A methionine flanked by acidic residues marks the binding site on this target, a carrier domain-containing protein from Vibrio caribbeanicus, possibly just one domain of it. No experiment backs the structures or outcomes described here; all are computed predictions.

Target sequence: MNSVIDLAEYICKFIIYIRPEYSSITEVPLNDTLDDLGIESMDIVELQVCLLDEHHFDLSDYAHENIFNKTILELSELIFDDICQAA

Starting minibinder, 91 residues: NAFVRKLERYTRRHRRLAARLERYPRVTQMHMDLLIDMLRKEGGAVLAEAGRPGEAERLVKRYKAAFDASGDPVQAILDMLEEALRRVKAL

Structure prediction before any mutation:
Amino acid sequence: MNSVIDLAEYICKFIIYIRPEYSSITEVPLNDTLDDLGIESMDIVELQVCLLDEHHFDLSDYAHENIFNKTILELSELIFDDICQAA
Amino acid sequence: NAFVRKLERYTRRHRRLAARLERYPRVTQMHMDLLIDMLRKEGGAVLAEAGRPGEAERLVKRYKAAFDASGDPVQAILDMLEEALRRVKAL
């Protein structure tokens, strides 16, 4: 991932893959919260399993009670900041 | 009942993911933390509406203790989900 926007696009594509009912989304909904998109805890868990299996990326420190109030952009910013710190 | 259907979906998805979750203890912990928050809030609302305020918090504390003490955290989550489902169905 080279930017926060690249990460947001990746997350959005993965959410669509996990829940095909979102396949009508054509633009990354950067300013929608996970609650706005109807994302539930099992979606986050499944996303995390797939990210670890395929890309060795760990979301575990960000997945707490208020994650559903964060927008796609805000979540991507938190993850990207952590990647930069770990490097 | 919407909450019953949600618990049924979560139980099925958990069973499907169980073998993969065993590889990732941190993800299993994340899953438990998110489920506890959901059970406290949504389960609490359902139980309060059924005349049982405070029961959700007692159950959540017991479930978390069982998870923390478990040698099989992935199974502990399944046991919790199945018990929560049985309790809500009985309301």

The binder's first helix lies along target E40, M42, D43, E46, V49 and D53. After a loop at binder Y24, the second helix meets target S41, V45, Q48 and D58. Each candidate edits the binder and is compared with the baseline, the best design so far.

## Candidate 1: positions 27 and 37

What happens when the second helix takes V27R and D37I?

Result: The candidate ranks far worse and is dropped. Binder V27 packs against target Q48 in the baseline, while D37 has no lasting partner. Arginine may be too bulky at 27, but no reliable pose emerges to confirm that or separate the edits.

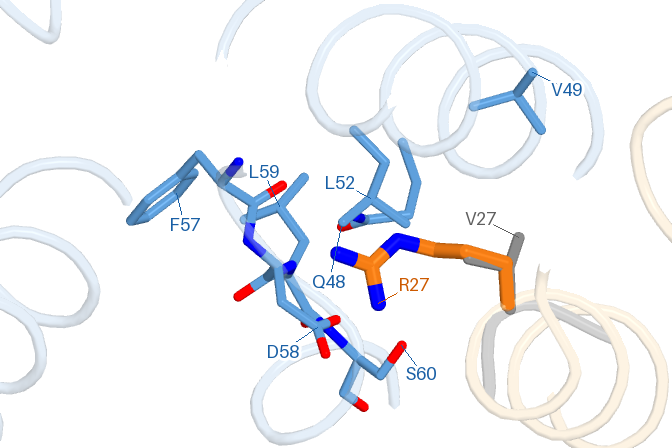
V27R laid onto the earlier pose near target Q48, V49 and L52, with the old side chain gray, the new one orange and the target's residues blue. Here and below, any dashes link polar atoms that lie close in one sampled model; a bond that most other predictions lack is treated as absent in the text.

## Candidate 2: positions 17 and 37

How does the polar pair L17N, in the first helix, and D37S fare?

Result: The calculation strongly disfavors it, so the baseline stays. Binder L17 rests against target E46, and asparagine offers less nonpolar surface for such packing. With the new pose uncertain and two edits involved, that explanation is tentative.

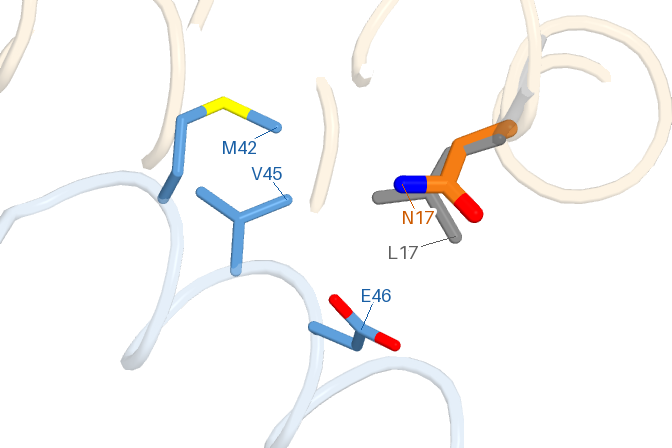
L17N laid onto the earlier pose near target M42, V45 and E46.

## Candidate 3: positions 17 and 23

What do L17K and R23F do to the first helix?

Result: Predicted affinity decreases sharply, and neither edit is kept. Lysine might in principle pair with target E46, but it replaces a packing leucine, and phenylalanine cannot retain binder R23's salt bridge to target D53. The model finds no dependable pose, leaving the cause open.

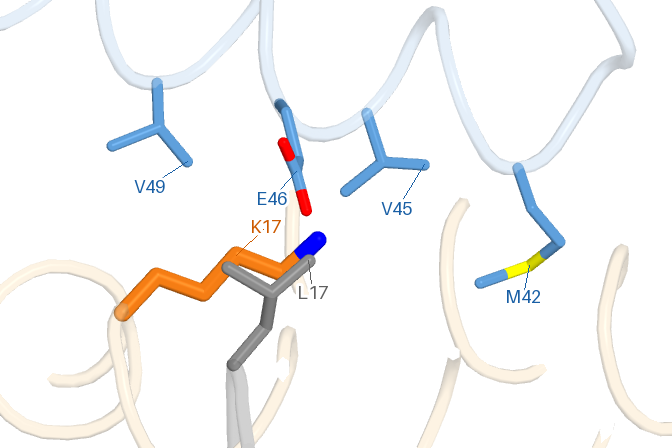
L17K with target M42, V45, E46 and V49.

## Candidate 4: positions 23 and 24

Where the first helix meets the loop, what follows from R23W and Y24K?

Result: The ranking is about the same, and the baseline stands. Binder W23 gives up the salt bridge to target D53. K24 forms one in place of tyrosine's hydrogen bond, and packs on target V49 and L52. The relocated charge may make up for the lost one.

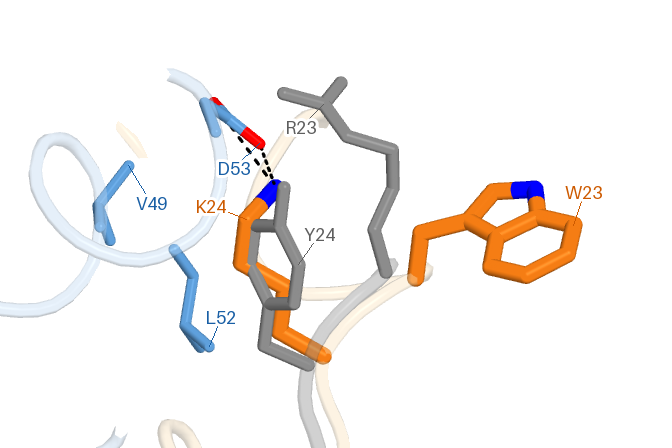
Y24K and R23W with target V49, L52 and D53.

## Candidate 5: position 37

Does lengthening an acidic side chain with D37E matter?

Result: Predicted affinity is essentially unchanged, so aspartate stays. Neither side chain holds a steady contact with the target. Binder M30 picks up packing on target S60, without evident benefit.

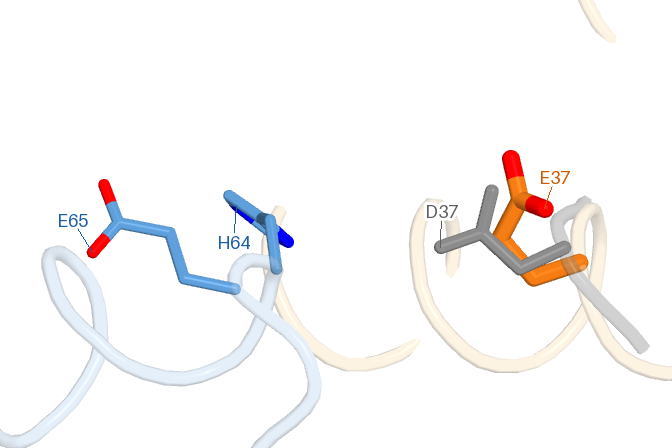
D37E with target H64 and E65.

## Candidate 6: position 41

What about K41R, a swap of positive residues in the second helix?

Result: The calculation has no real preference, and lysine remains. Both keep the same charge and neither engages the target consistently, which probably explains the tie.

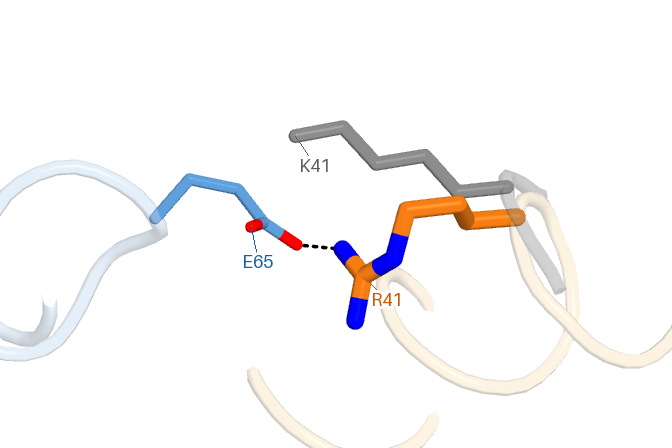
K41R with target E65.

## Candidate 7: positions 10 and 17

How does the first helix respond to Y10Q and L17I?

Result: This candidate ranks worse and is set aside. Binder Y10 hydrogen-bonds to target E40 and S41 and packs on E40 and M42; glutamine retains only the M42 packing. Binder I17 adds target V45 to its E46 contact, while M30 loses target A63. The missing tyrosine is a plausible cause, though not an isolated one.

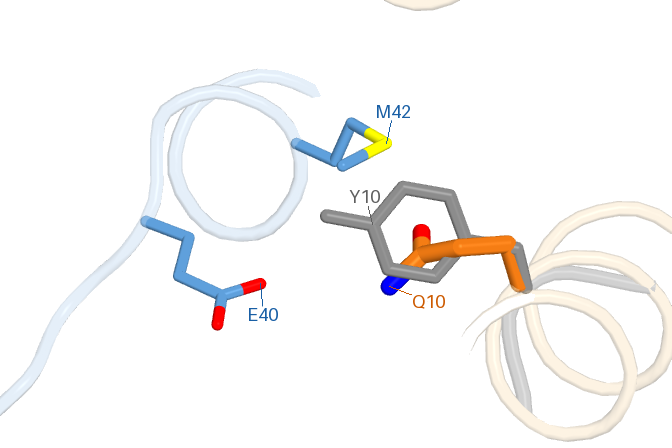
Y10Q with target E40 and M42, the old binder laid onto the new pose.

## Candidate 8: position 20

What is the effect of R20L, in the first helix?

Result: Predicted affinity decreases, so arginine stays. Binder R20 both packs on target V49 and forms a salt bridge with D53. Leucine could supply only the packing, suggesting that charge or reach matters here, although its pose is too uncertain to inspect.

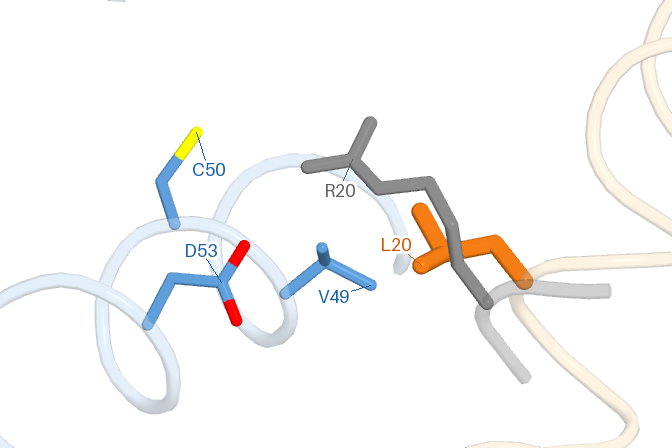
R20L with target V49, C50 and D53.

## Candidate 9: positions 21 and 37

Where does L21Y, in the first helix, rank when paired with D37N?

Result: It ranks worse, and both edits are discarded. Binder L21 only grazes target V45 and V49, whereas tyrosine packs on both. Position 37 stays out of steady contact, and binder M30 gains target S60. These added contacts do not explain the decline.

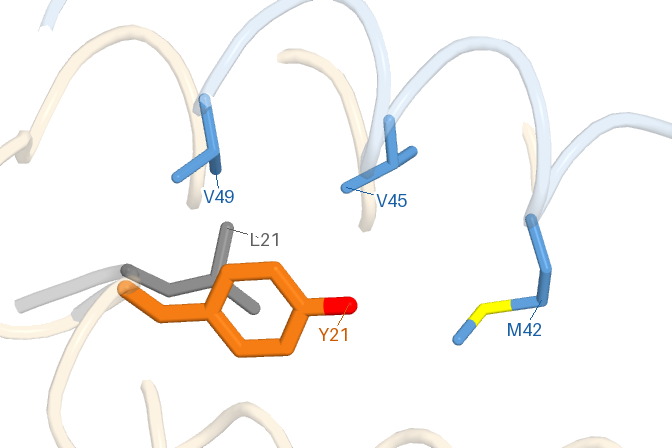
L21Y with target M42, V45 and V49.

## Candidate 10: position 27

What does trimming a side chain with V27A do?

Result: The calculation favors it, and it becomes the baseline. Alanine still packs on target Q48. Elsewhere, binder K6 gains a salt bridge to target E40, and binder L17 gains packing on V45 and V49. The smaller residue may let the helices settle more snugly against the target.

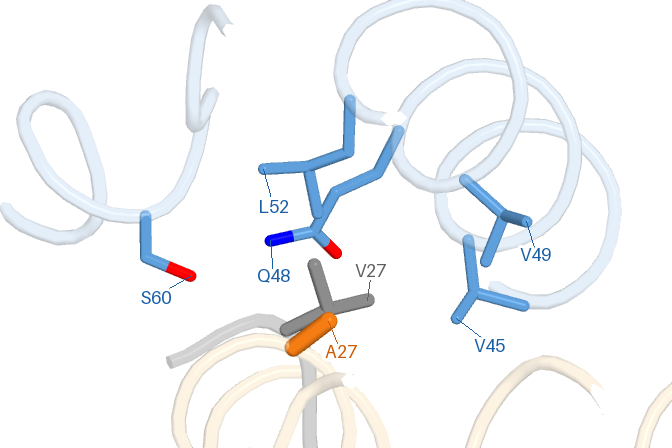
V27A with target V45, Q48, V49 and L52.

## Candidate 11: positions 10 and 27

How does Y10N fare alongside the reversal A27V?

Result: The pair ranks worse, so Y10 and A27 remain. Asparagine merely brushes target E40, S41 and M42, where tyrosine packs and hydrogen-bonds. Valine still meets target Q48, but the contacts that binder K6 and L17 gained with alanine disappear. Either edit could contribute.

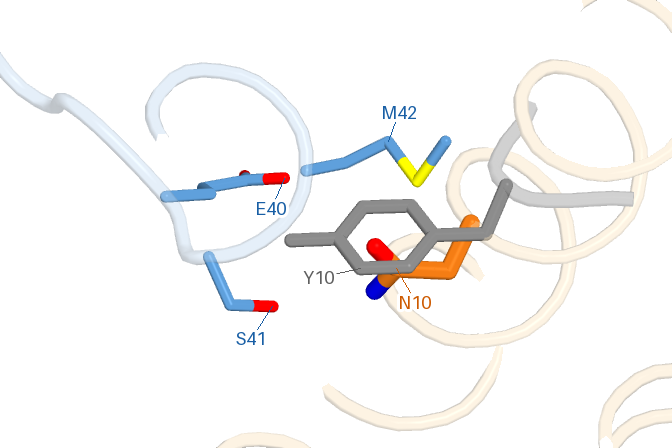
Y10N with target E40, S41 and M42.

## Candidate 12: positions 20 and 21

What comes of the neighboring edits R20E and L21W?

Result: Predicted affinity falls steeply, leaving the baseline in place. Glutamate puts a negative charge where binder R20 pairs with target D53, and tryptophan may crowd V45 and V49, which leucine only skims. Both are guesses, since no trustworthy pose is found.

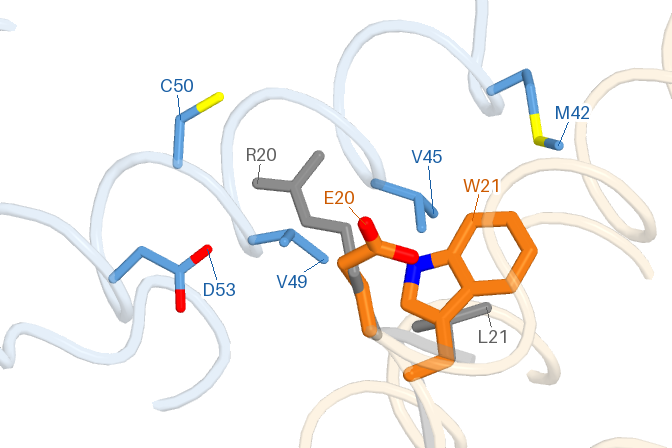
R20E and L21W with target M42, V45, V49, C50 and D53.

## Candidate 13: position 10

What happens when Y10F removes just a hydroxyl?

Result: The edit is strongly disfavored by the calculation and is not kept. Phenylalanine packs on target M42 but loses the E40 packing and the hydrogen bonds to E40 and the S41 backbone. Binder R16 gains a salt bridge to target E46, while K6, L17 and R26 lose contacts. In this baseline, the hydroxyl appears to help position the binder.

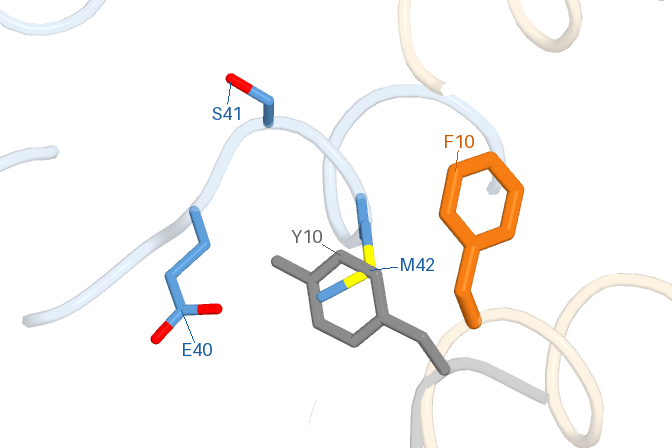
Y10F with target E40, S41 and M42.

## Candidate 14: positions 9 and 13

How do R9K and R13Y in the first helix compare with the baseline?

Result: They rank worse, and both arginines stay. Binder K9 keeps the salt bridge to target E40 but lies near the like-charged target R19. Binder Y13 still packs on target M42, without arginine's bridges to D43 and E46. Binder Y10 also loses its bond to the target S41 backbone, so no single cause stands out.

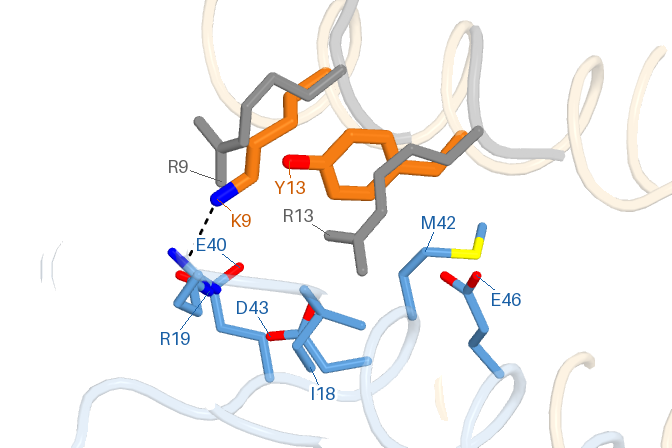
R13Y and R9K with target R19, E40, M42, D43 and E46.

## Candidate 15: position 34

What does an aromatic ring in the second helix, L34F, change?

Result: Predicted affinity increases, and F34 joins the baseline. Leucine packs only on target S41, while phenylalanine also reaches I44, V45 and F68. Covering this nonpolar patch likely outweighs the loss of packing between binder L17 and target M42.

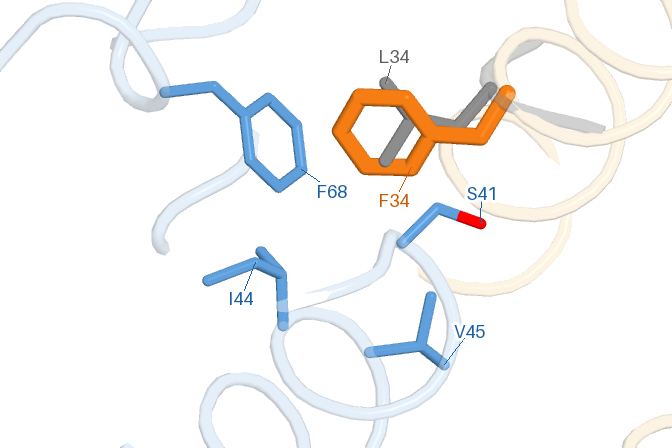
L34F with target S41, I44, V45 and F68.

## Candidate 16: positions 10 and 30

How does Y10F fare on this baseline, together with M30T in the second helix?

Result: The pair ranks better and is carried forward. Here binder Y10 only packs on target E40 and M42, and phenylalanine does the same, so the hydroxyl may have become dispensable. Position 30 trades packing on target S60 for Q48, and binder F34 extends to target A63 and H64, though L17 and R26 shed contacts. Neither edit can take the credit alone.

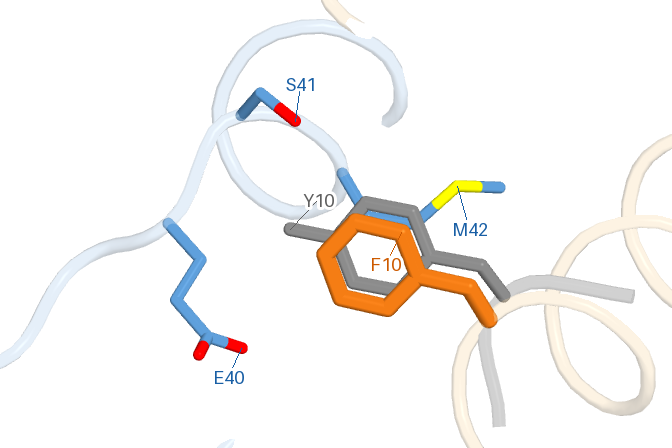
Y10F with target E40, S41 and M42.

## Candidate 17: positions 26 and 59

What follows from R26V in the second helix and L59N in the third?

Result: The calculation favors the combination, making it the baseline. Binder R26's salt bridges to target D58 and D61 give way to valine packing on D58. Position 59 has no lasting target contact before or after. The contacts do not explain the gain, and either edit may be responsible.

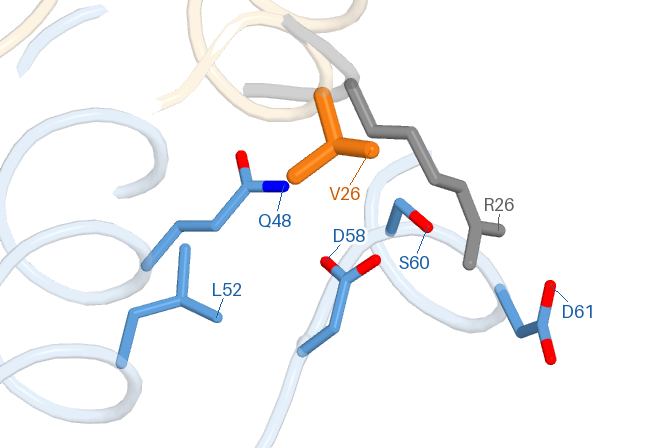
R26V with target Q48, L52, D58, S60 and D61.

## Candidate 18: position 13

What does the charge reversal R13E do?

Result: Predicted affinity holds about level, and arginine is retained. Glutamate loses the salt bridges to target D43 and E46 and sits near E46's like charge. It still packs on target M42, which binder L17 now touches too. Those bridges seem to contribute little net benefit in this baseline.

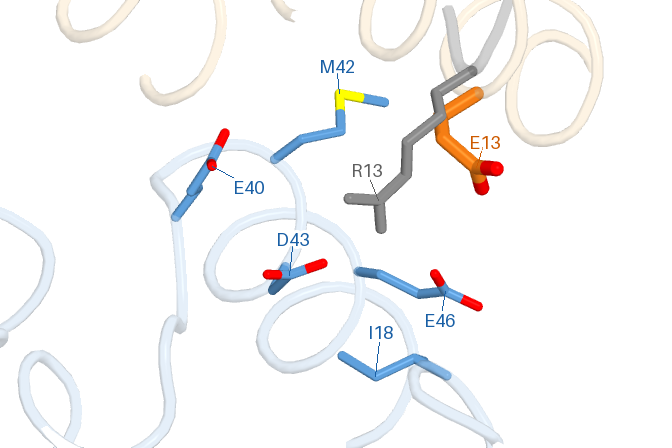
R13E with target E40, M42, D43 and E46.

## The final design

Candidate 17 is the overall best, carrying Y10F, R26V, V27A, M30T, L34F and L59N. It ranks far better than the start, and its interface is predicted with confidence.

Final sequence: NAFVRKLERFTRRHRRLAARLERYPVATQTHMDFLIDMLRKEGGAVLAEAGRPGEAERNVKRYKAAFDASGDPVQAILDMLEEALRRVKAL

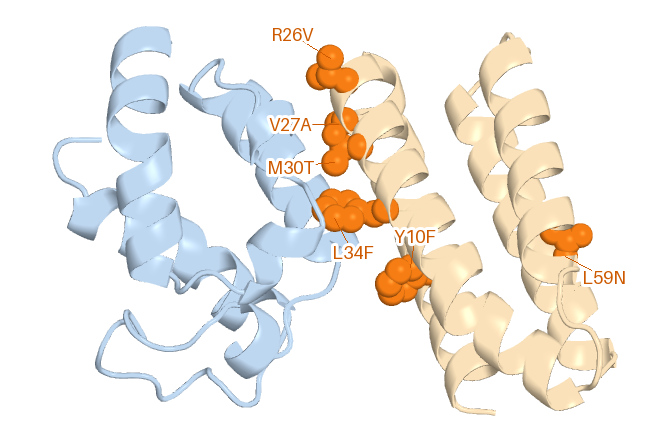
The whole final complex, with the target pale blue, the binder pale orange and side chains that differ from the start as orange spheres.

## What this target wants

The predictions favor close packing bordered by selected charges. The clearest gains come from a small alanine at binder position 27, against target Q48, and a phenylalanine at 34, over target S41, I44 and F68. Binder T30, which hydrogen-bonds to target Q48 in the final model, and V26 are each supported only as part of a pair of edits.

Binder position 10 appears to suit an aromatic ring against target E40 and M42, with the hydroxyl's value depending on the surrounding design. Every candidate replacing binder L17 or L21 ranks worse, though always with a second edit. Binder H31 packs on target M42 and V45 but is untested.

Among the charges, the calculation favors arginine at binder position 20, facing target V49 and D53. The salt bridges from positions 13, 23 and 26 look more negotiable, and conservative swaps at 37 and 41 change little. The predictions argue against removing R20, putting smaller polar residues at 10 or adding bulk at 27, and against assuming that more contacts mean a better design.